The target was a DUF695 domain-containing protein from Pseudomonadota.

Target sequence: MRKIASLILIAINGNAGETKVMEAFDRKNLEIEDNWIYKEVGYKDSELIACFIKNIGASEISGHPKLNDLIYLTISYDPANEQGFPSDEDYKKLSDFQDIYIPKIELESDSIQVASVLKNGIYDFLFYVSNPDKFVGSTNKNNSKIKSFKVDLELSNDPKWEIYHDFP

Starting nanobody (VHH) binder, numbered sequentially: QVQLQESGGGLVQPGGSLRLSCAASGLTFGVFGDSWYRQAPGKERELVATTSRNGRVTQYADSVKGRFTISRDNAKNTVSLQMNSLKPEDTAVYYCNLLGFGDASAEDYWGQGTQVTVSS

The two are predicted to dock like this:
């Protein structure tokens, strides 16, 4: 008697035939160096600064066949100074989200943050994700530090990681 | 190869309206969001409005909230600034700013600017 008991991709066996169970994608099996670079971009005749952070360690897995979708998680904050940075209070909330909750979201949803951009009231976090619905669900569970901000999620398909490679 | 073209500036009376437009060629439109800036004589350039890449998240300078609206038309590769209830204090050269993709260095992209003059 043949049974299919999983939501994961199953290879068919024969015996006619048999069904083979294929292992589900699991972020913990990725080997990613902890290697982040930081860049600041100034603006002509202005004190504004755009801040770019890129996980260059993720280049080793770029184009992974299970990480085909790109999510922009966009947070709107109120700039508190001429550099376009958040207030101390808002910075603490955003920093806690980045440091505490993004790792939980990555683990729960089998996703990886590859970059972020802070530019004058707009803070973008970029993820490649294997399951957008799981990402959304995990983000909603882990949003306590960002509830006071306007938040948007945008999904696009980017199997070659073109946005990652073109990121400054 | 990046070209930005602002349009829509001009002379207008207080209380009037103008719509600025910025069209881009030679780069991917709106990857990091777009902004409008202005610079009055003798002053530093200041942010007027910012939008996210899909237009759903916006921010405005306090001095223009409720009067100005930033918007995007992805089919035409343009970002626009609708300016209502104009005041003499809005007199400035207005610039669009786009962050570009695709070269070896991160660069800001600026237009040439369009003059807005609000005078009775």
């Amino acid at each position: 008697m043949r049974k299919i008991a999983s939501l994961i991709l199953i290879a068919i066996n024969g015996n006619a035939g048999e069904t083979k169970v294929m292992e589900a994608f699991d972020r913990k099996n990725l080997e990613i160096e902890d290697n982040w670079i930081y860049k600041e971009v100034g603006y002509k005749d202005s004190e504004l600064i755009a801040c770019f952070i890129k996980n260059i360690g993720a280049s080793e897995i770029s184009g992974h066949p299970k990480l085909n979708d790109l999510i922009y998680l966009t947070i709107s904050y109120d700039p508190a100074n001429e550099q376009g940075f958040p207030s101390d209070e808002d910075y603490k909330k955003l920093s806690d989200f980045q440091d505490i909750y993004i790792p939980k979201i990555e683990l729960e949803s089998d996703s990886i943050q590859v970059a972020s951009v802070l530019k004058n009231g707009i803070y973008d976090f970029l993820f490649y994700v294997s399951n957008p619905d799981k990402f959304v669900g995990s983000t909603n569970k882990n949003n306590s530090k960002i509830k006071s901000f306007k938040v948007d999620l945008e999904l696009s398909n980017d199997p070659k990681w073109e946005i990652y490679h073109d990121f400054p | 190869q990046v070209q930005l073209q602002e349009s829509g500036g001009g002379l207008v009376q207080p209380g009037g309206s103008l719509r600025l437009s910025c069209a881009a060629s030679g780069l991917t439109f709106g990857v990091f969001g777009d902004s409008w800036y202005r610079q009055a004589p003798g002053k530093e350039r200041e942010l007027v409005a910012t939008t996210s890449r899909n237009g759903r998240v916006t921010q405005y300078a306090d001095s223009v909230k409720g009067r100005f609206t930033i918007s995007r038309d992805n089919a035409k590769n343009t970002v626009s600034l609708q300016m209502n209830s104009l005041k003499p204090e809005d007199t400035a050269v207005y610039y669009c700013n786009l962050l570009g993709f695709g070269d070896a260095s991160a660069e800001d992209y600026w237009g040439q600017g369009t003059q807005v003059t609000v005078s009775s």

All structures and effects on binding were predicted from modelled interfaces, and none was measured.

The first mutant, S35I with T58Y, was predicted to disfavor complex formation relative to the starting design. Binder Ser35 in CDR1 had only grazed target Lys119, and binder Thr58 in CDR2 had made similarly marginal contact with target Ser76. The mutant could not be placed reliably on the target. The larger side chains may have lacked room, but neither was tested alone. The starting design remained the current lead.

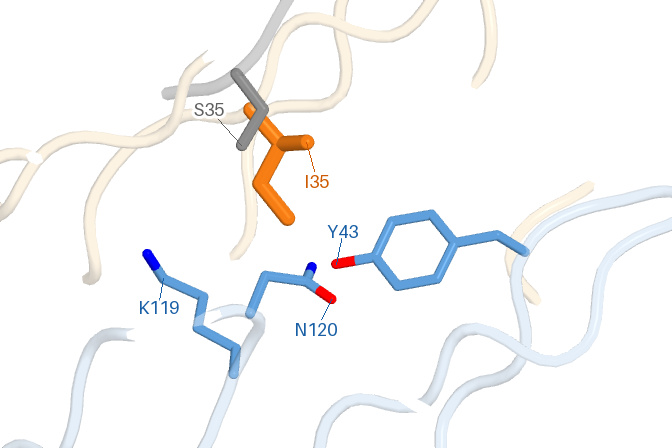
S35I is shown near target Tyr43, Lys119 and Asn120, with the old side chain in gray, the new one in orange and target residues in blue. These views use one predicted model apiece and draw its polar contacts as dashes; the text goes by what most predictions agree on, which may be fewer bonds.

A binder carrying R56F and F101Y underperformed the current lead in predicted binding. Its CDR2 Arg56 had formed a salt bridge with target Asp152 and a hydrogen bond to the target Leu153 backbone, while its CDR3 Phe101 had rested against target Ile163 and Asp166. No dependable model of the new complex emerged. Phenylalanine can supply neither of the arginine's polar interactions, a plausible cost, although the added hydroxyl at position 101 may also have contributed.

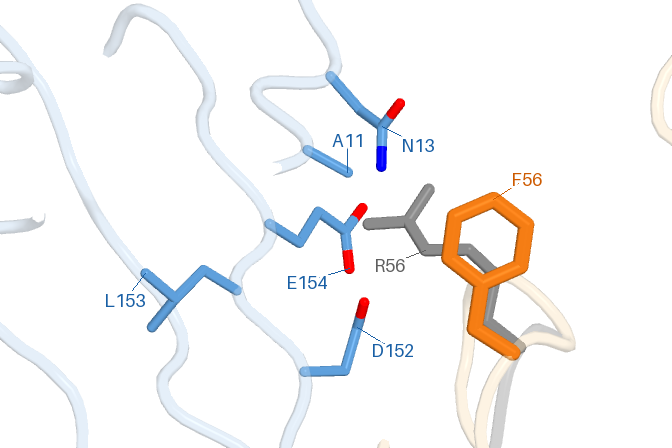
R56F is shown with target Asp152, Leu153 and Glu154.

For the D108R mutant, binding was expected to fall far below that of the current lead. Binder Asp108 in CDR3 had lain against target Tyr43 without forming a salt bridge to the target. Arginine reversed the charge and lengthened the side chain, and the binding geometry became uncertain. The original contact did not explain so large a loss in this background.

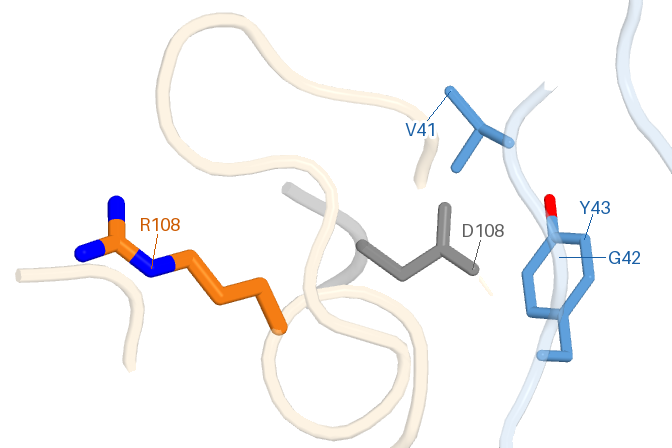
D108R is shown with target Val41, Gly42 and Tyr43.

With N54Q, predicted binding weakened sharply. Binder Asn54 in CDR2 had hydrogen-bonded to target Asp152 and leaned on target Glu154. Glutamine retains the amide but carries it one methylene farther out. The mutant had no well-defined position on the target, suggesting that this acidic strand required the amide at a particular distance from the binder's backbone.

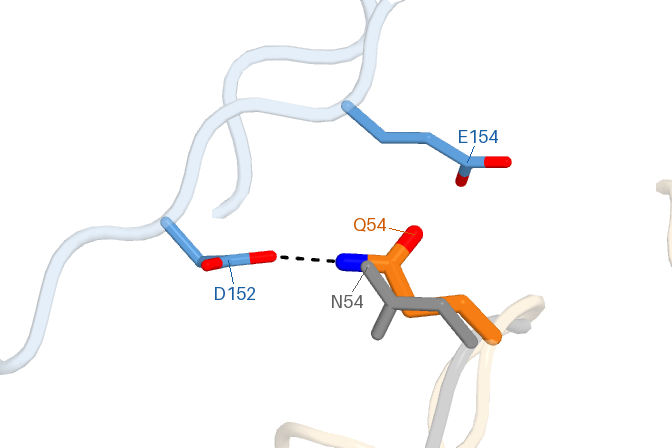
N54Q is shown with target Asp152 and Glu154.

F101R likely disfavored complex formation, according to the prediction. The ring of binder Phe101 had contacted Ile163 and Asp166 on a target helix. Arginine could in principle have paired with that aspartate, but no credible complex was obtained to support such a pairing. A nonpolar ring appeared to suit this surface better than a flexible, charged side chain.

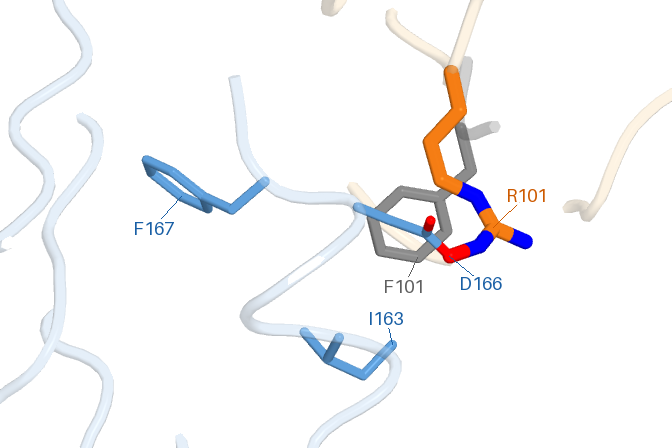
F101R is shown with target Ile163, Asp166 and Phe167.

The mutant combining T58K and D108R fell far short of the current lead in computed binding. It placed positive charges where binder Thr58 had brushed target Ser76 and binder Asp108 had met target Tyr43, and its new contacts could not be assigned. Because D108R alone had already caused a large loss in this background, the result said little about Lys58.

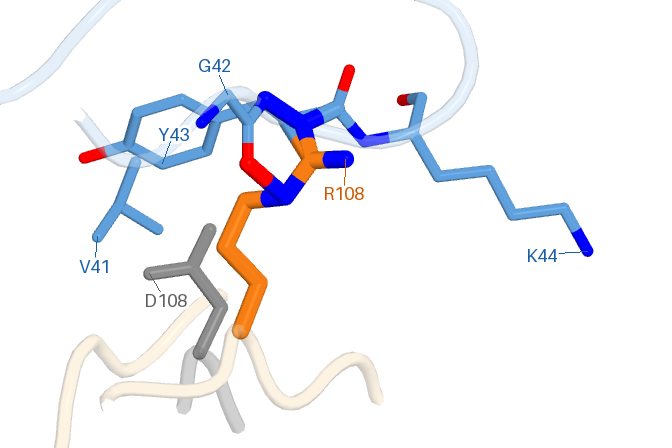
D108R is shown with target Val41, Gly42, Tyr43 and Lys44.

Once N54F was introduced, binding was expected to decrease greatly. Phenylalanine removed the binder amide that had hydrogen-bonded to target Asp152 and introduced a bulky ring at a position next to target Glu154. No trustworthy arrangement was found, consistent with a poor match between a large hydrophobic group and these carboxylates.

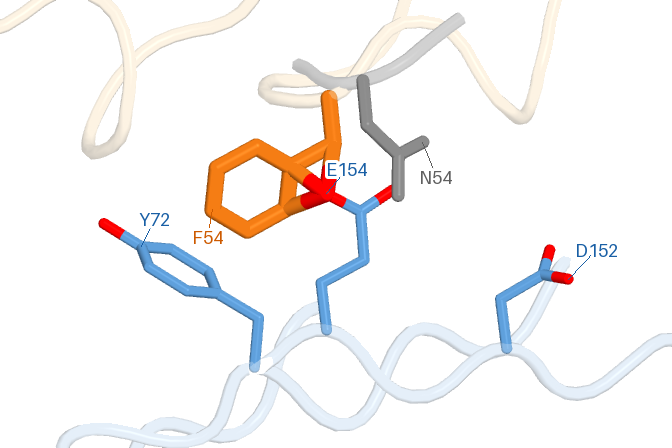
N54F is shown with target Tyr72, Asp152 and Glu154.

With G33N and A106T together, modelled binding weakened severely. Binder Gly33 in CDR1 had scarcely reached target Lys119, and binder Ala106 in CDR3 had only skimmed target Val41. Both mutations added bulk and polarity, and the mutant's placement was unresolved. Altered loop conformations were a possible cause, but such slight contacts offered no clear explanation.

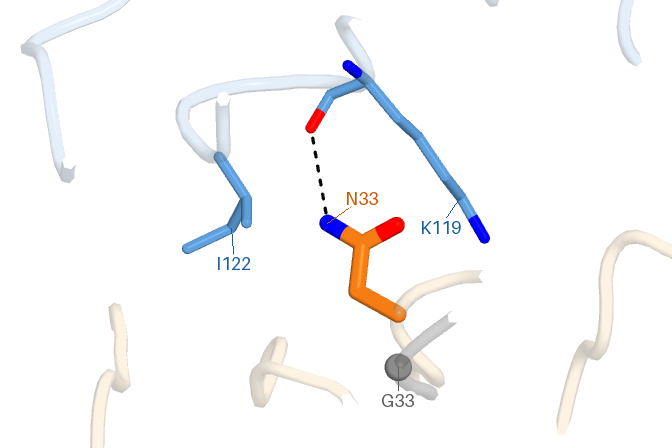
G33N is shown with target Lys119 and Ile122.

N54Y was predicted to strongly disfavor complex formation. Tyrosine can donate a hydrogen bond, as binder Asn54 had to target Asp152, but its hydroxyl lies much farther from the backbone. Again the complex could not be modelled with confidence. Glutamine, phenylalanine and tyrosine all exceed asparagine in size, so their shared outcome pointed to a need for a short polar residue here.

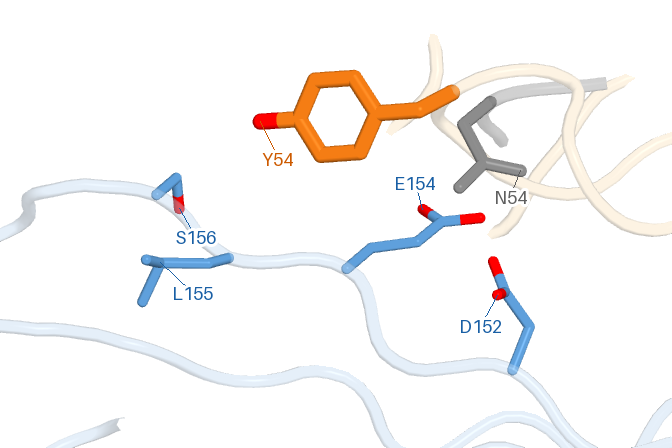
N54Y is shown with target Asp152, Glu154, Leu155 and Ser156.

The binder carrying N97E outperformed the current lead in predicted binding. Its Asn97, at the base of CDR3, had contacted target Tyr43 and hydrogen-bonded to target Lys119. Glu97 kept the tyrosine contact, added a hydrogen bond to it and formed a salt bridge with the lysine, while binder Phe101 lost contact with target Ile163. A better local fit may have accounted for the gain, although the mutation changed shape as well as charge. N97E was carried forward.

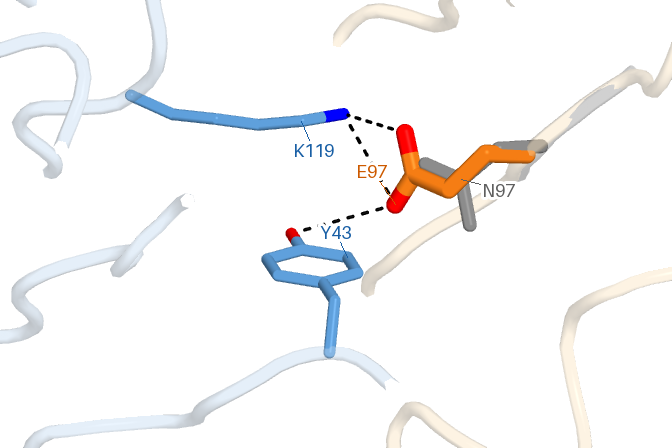
N97E is shown with target Tyr43 and Lys119.

When F32W was added, binding was expected to increase over the current lead. Binder Phe32 in CDR1 had occupied a hydrophobic patch formed by target Phe52, Val117, Phe167 and Pro168. Trp32 gave up Pro168 but also reached target Tyr72 and Leu126, suggesting that the larger ring filled the patch more completely.

Elsewhere, binder Phe101 regained target Ile163, and the backbones of binder Asp103 and Ala104 formed hydrogen bonds with target Asp166. Binder Val31 lost its backbone hydrogen bond to target Tyr72, and binder Trp110 left target Tyr43. The current lead now carried F32W and N97E.

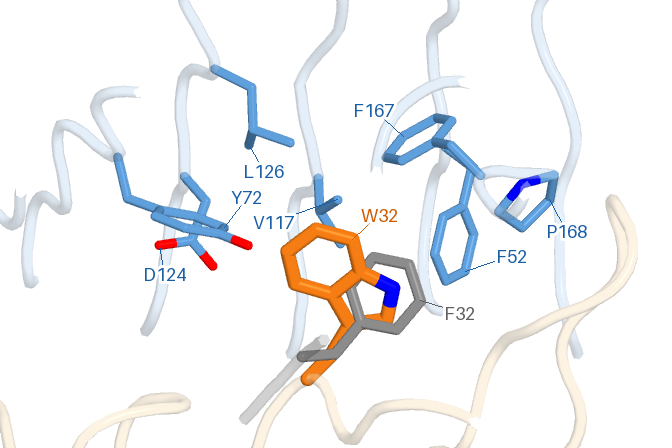
F32W is shown with target Phe52, Tyr72, Val117, Leu126, Phe167 and Pro168.

With E97Q, predicted binding held roughly steady. Binder Gln97 stayed against target Tyr43 but could not form the salt bridge to target Lys119. The binder's Ala104 backbone gained a hydrogen bond to target Lys39, while its Phe101 and Asp103 lost their contacts with target Ile163 and Asp166, respectively. The charge at position 97 therefore seemed dispensable in this background. Glu97 was retained.

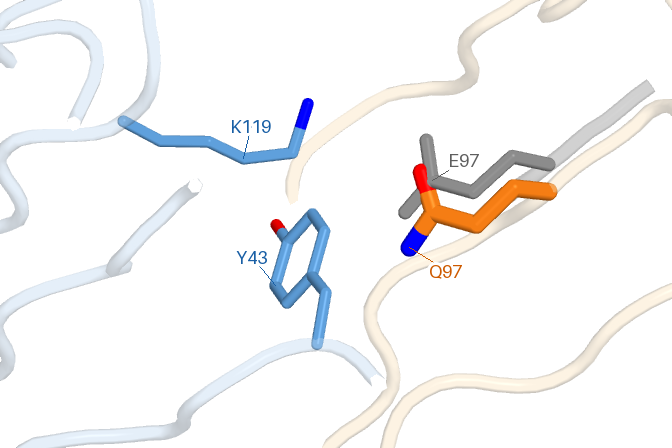
E97Q is shown with target Tyr43 and Lys119.

R53H with D108W was predicted to make complex formation less favorable. In CDR2, binder His53 preserved the arginine's contact with target Tyr72 but replaced its salt bridge to target Glu154 with a hydrogen bond and packing. Binder Trp108 spread beyond target Tyr43 to Val41, Gly42, Ala50 and Lys119, and hydrogen-bonded to the Val41 backbone. Among other rearrangements, binder Trp32 traded target Tyr72 and Leu126 for Pro168, and binder Phe101 left target Ile163. These losses may have outweighed the added contacts, but the effects of the two mutations could not be separated.

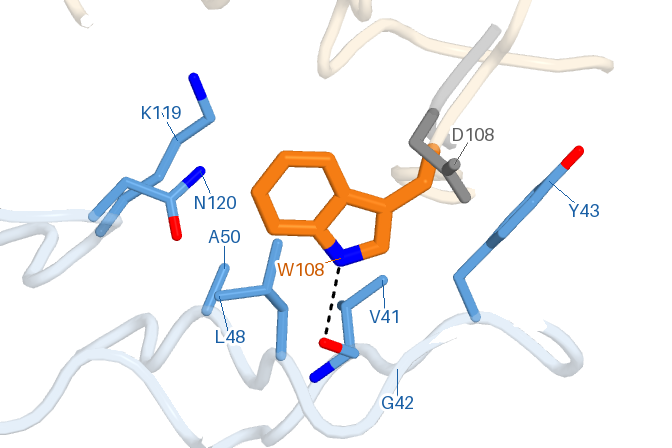
D108W is shown with target Val41, Gly42, Tyr43, Ala50 and Lys119.

A binder bearing A104L greatly underperformed the current lead in computed binding. Its CDR3 Ala104 had shared a main-chain hydrogen bond with target Asp166. Leu104 instead lay against target Val41 and Pro168, and the neighboring hydrogen bond from binder Asp103 to Asp166 also disappeared. Binder Ala106 moved from target Phe52 to Tyr43, and binder Trp32 exchanged target Tyr72 for Pro168. Leucine appeared to have displaced the loop from the target helix, at a cost that the new contacts did not repay.

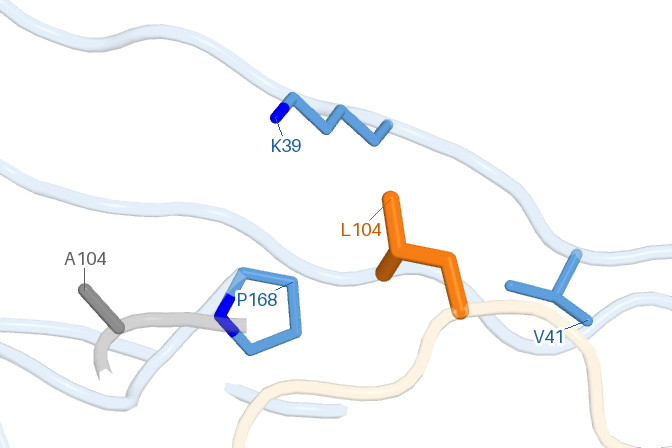
A104L is shown with target Lys39, Val41 and Pro168, with the old binder superimposed on the new pose.

For the R56D and E97D mutant, binding was expected to drop steeply relative to the current lead. Binder Arg56 had paired with target Asp152, and binder Glu97 with target Lys119. No reliable structure resulted. Asp56 would have set like charges together, whereas Asp97 kept its charge but shortened its reach. Given the tolerance of E97Q, repulsion at position 56 seemed the likelier cause, although it was not isolated.

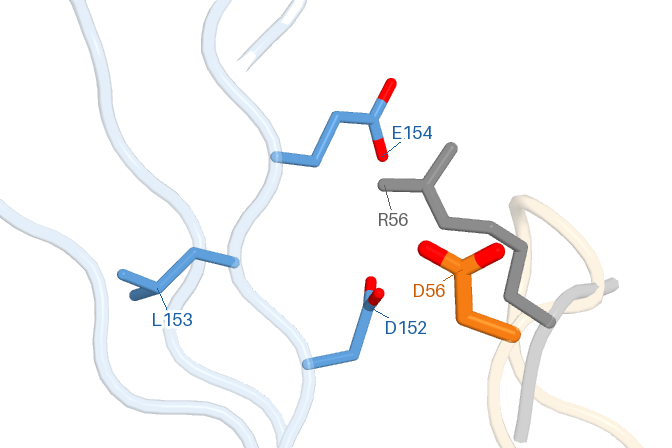
R56D is shown with target Asp152, Leu153 and Glu154, with the mutant superimposed on the earlier design's pose.

With E97V, modelled binding remained about level. Binder Val97 maintained contact with target Tyr43 without the salt bridge to target Lys119, and binder Asp103 lost its backbone hydrogen bond to target Asp166. Glutamate, glutamine and valine thus performed similarly, so neither charge nor length readily explained the earlier gain over asparagine. The current lead was unchanged.

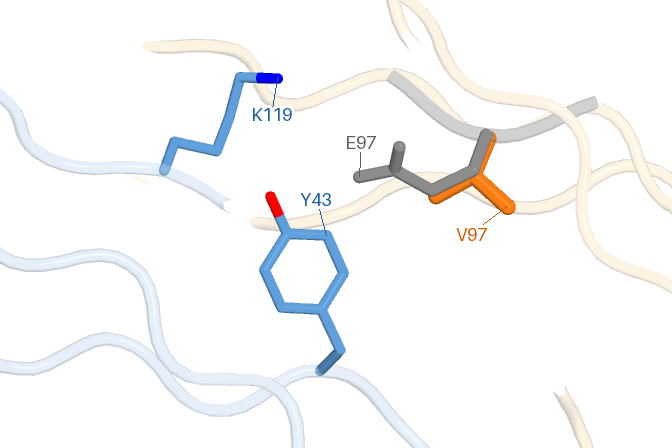
E97V is shown with target Tyr43 and Lys119.

D108F was computed to disfavor complex formation. Where binder Asp108 had contacted only target Tyr43, Phe108 also reached target Val41, Ala50 and Lys119. Hydrogen bonds appeared from binder Tyr37 to target Asn120 and from binder Glu97 to target Tyr43. However, binder Trp32 lost target Tyr72, binder Phe101 lost target Ile163, and binder Asn54 lost a hydrogen bond to target Glu154. Binder Glu44 also approached the like-charged target Glu82. As with tryptophan, an aromatic ring here seemed to gain local contact at the expense of other sites.

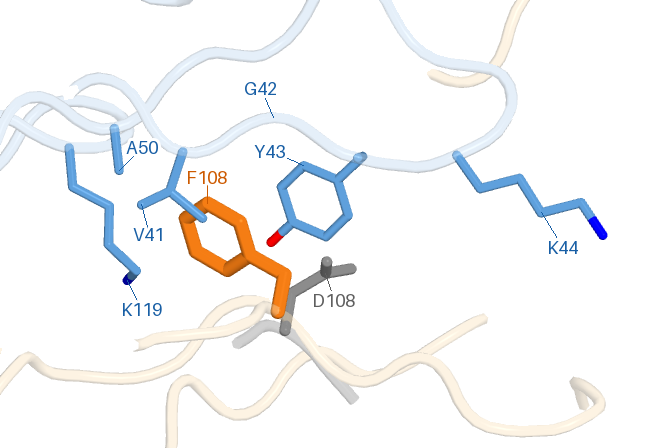
D108F is shown with target Val41, Tyr43, Ala50 and Lys119.

The binder carrying G33L and D108R far outperformed the current lead in predicted binding, and both mutations were kept. Binder Gly33 had been in faint contact with target Lys119, whereas Leu33 made no persistent target contact. Binder Arg108 rested on target Ile49 rather than Tyr43. The nanobody shifted on the target, and its Asp34 gained a salt bridge with target Lys119. Binder Trp32 exchanged target Tyr72 and Leu126 for Pro168, and binder Tyr37 left target Leu48.

Leu33 may have acted indirectly by reshaping CDR1, allowing an orientation that accommodated the arginine. D108R had been strongly unfavorable in the starting design, but G33L was never tested alone, and F32W and N97E were now present. The gain could therefore be assigned only to the pair in this background.

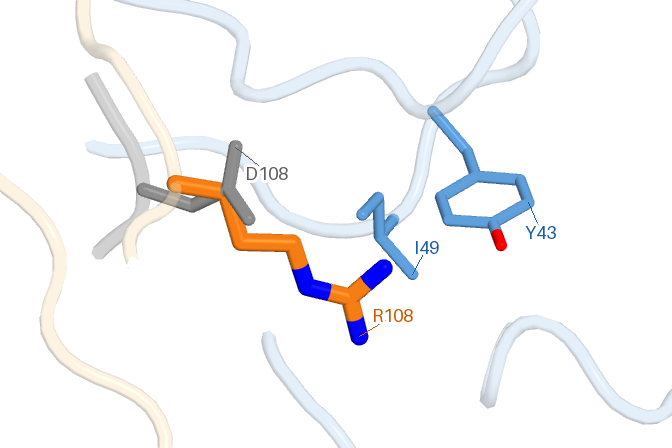
D108R is shown with target Tyr43 and Ile49, with the old binder superimposed on the new pose.

The best design overall carried F32W, G33L, N97E and D108R. Its interface was modelled with confidence, and it was predicted to bind far better than the starting nanobody.

Final sequence: QVQLQESGGGLVQPGGSLRLSCAASGLTFGVWLDSWYRQAPGKERELVATTSRNGRVTQYADSVKGRFTISRDNAKNTVSLQMNSLKPEDTAVYYCELLGFGDASAERYWGQGTQVTVSS

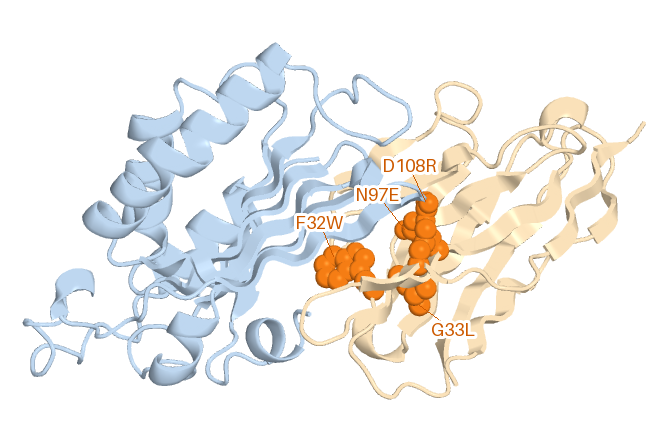
The whole final complex is shown with the target in pale blue, the binder in pale orange and the side chains that differ from the start as orange spheres.

Taken together, the predictions favored a hydrophobic center flanked by well-placed polar residues. At binder position 32, tryptophan was preferred to phenylalanine against target Phe52, Val117 and Phe167, with binder Leu99 and Phe101 adding nonpolar contact around Phe52. In CDR2, they favored retaining a short polar Asn54 and a positive Arg56 opposite target Asp152 and Glu154, along with Arg53, which in the final model paired with target Asp166. The evidence for both arginines came from contacts and double mutants. Target Lys119 was met by binder Asp34 and Glu97, although glutamine and valine had served about as well at position 97 before the binder shifted.

The predictions disfavored larger residues at binder position 54, arginine at 101, leucine at 104 and aromatic rings at 108, even where these added contacts. Arginine at 108 was favored only together with Leu33, in a binder that already carried Trp32 and Glu97.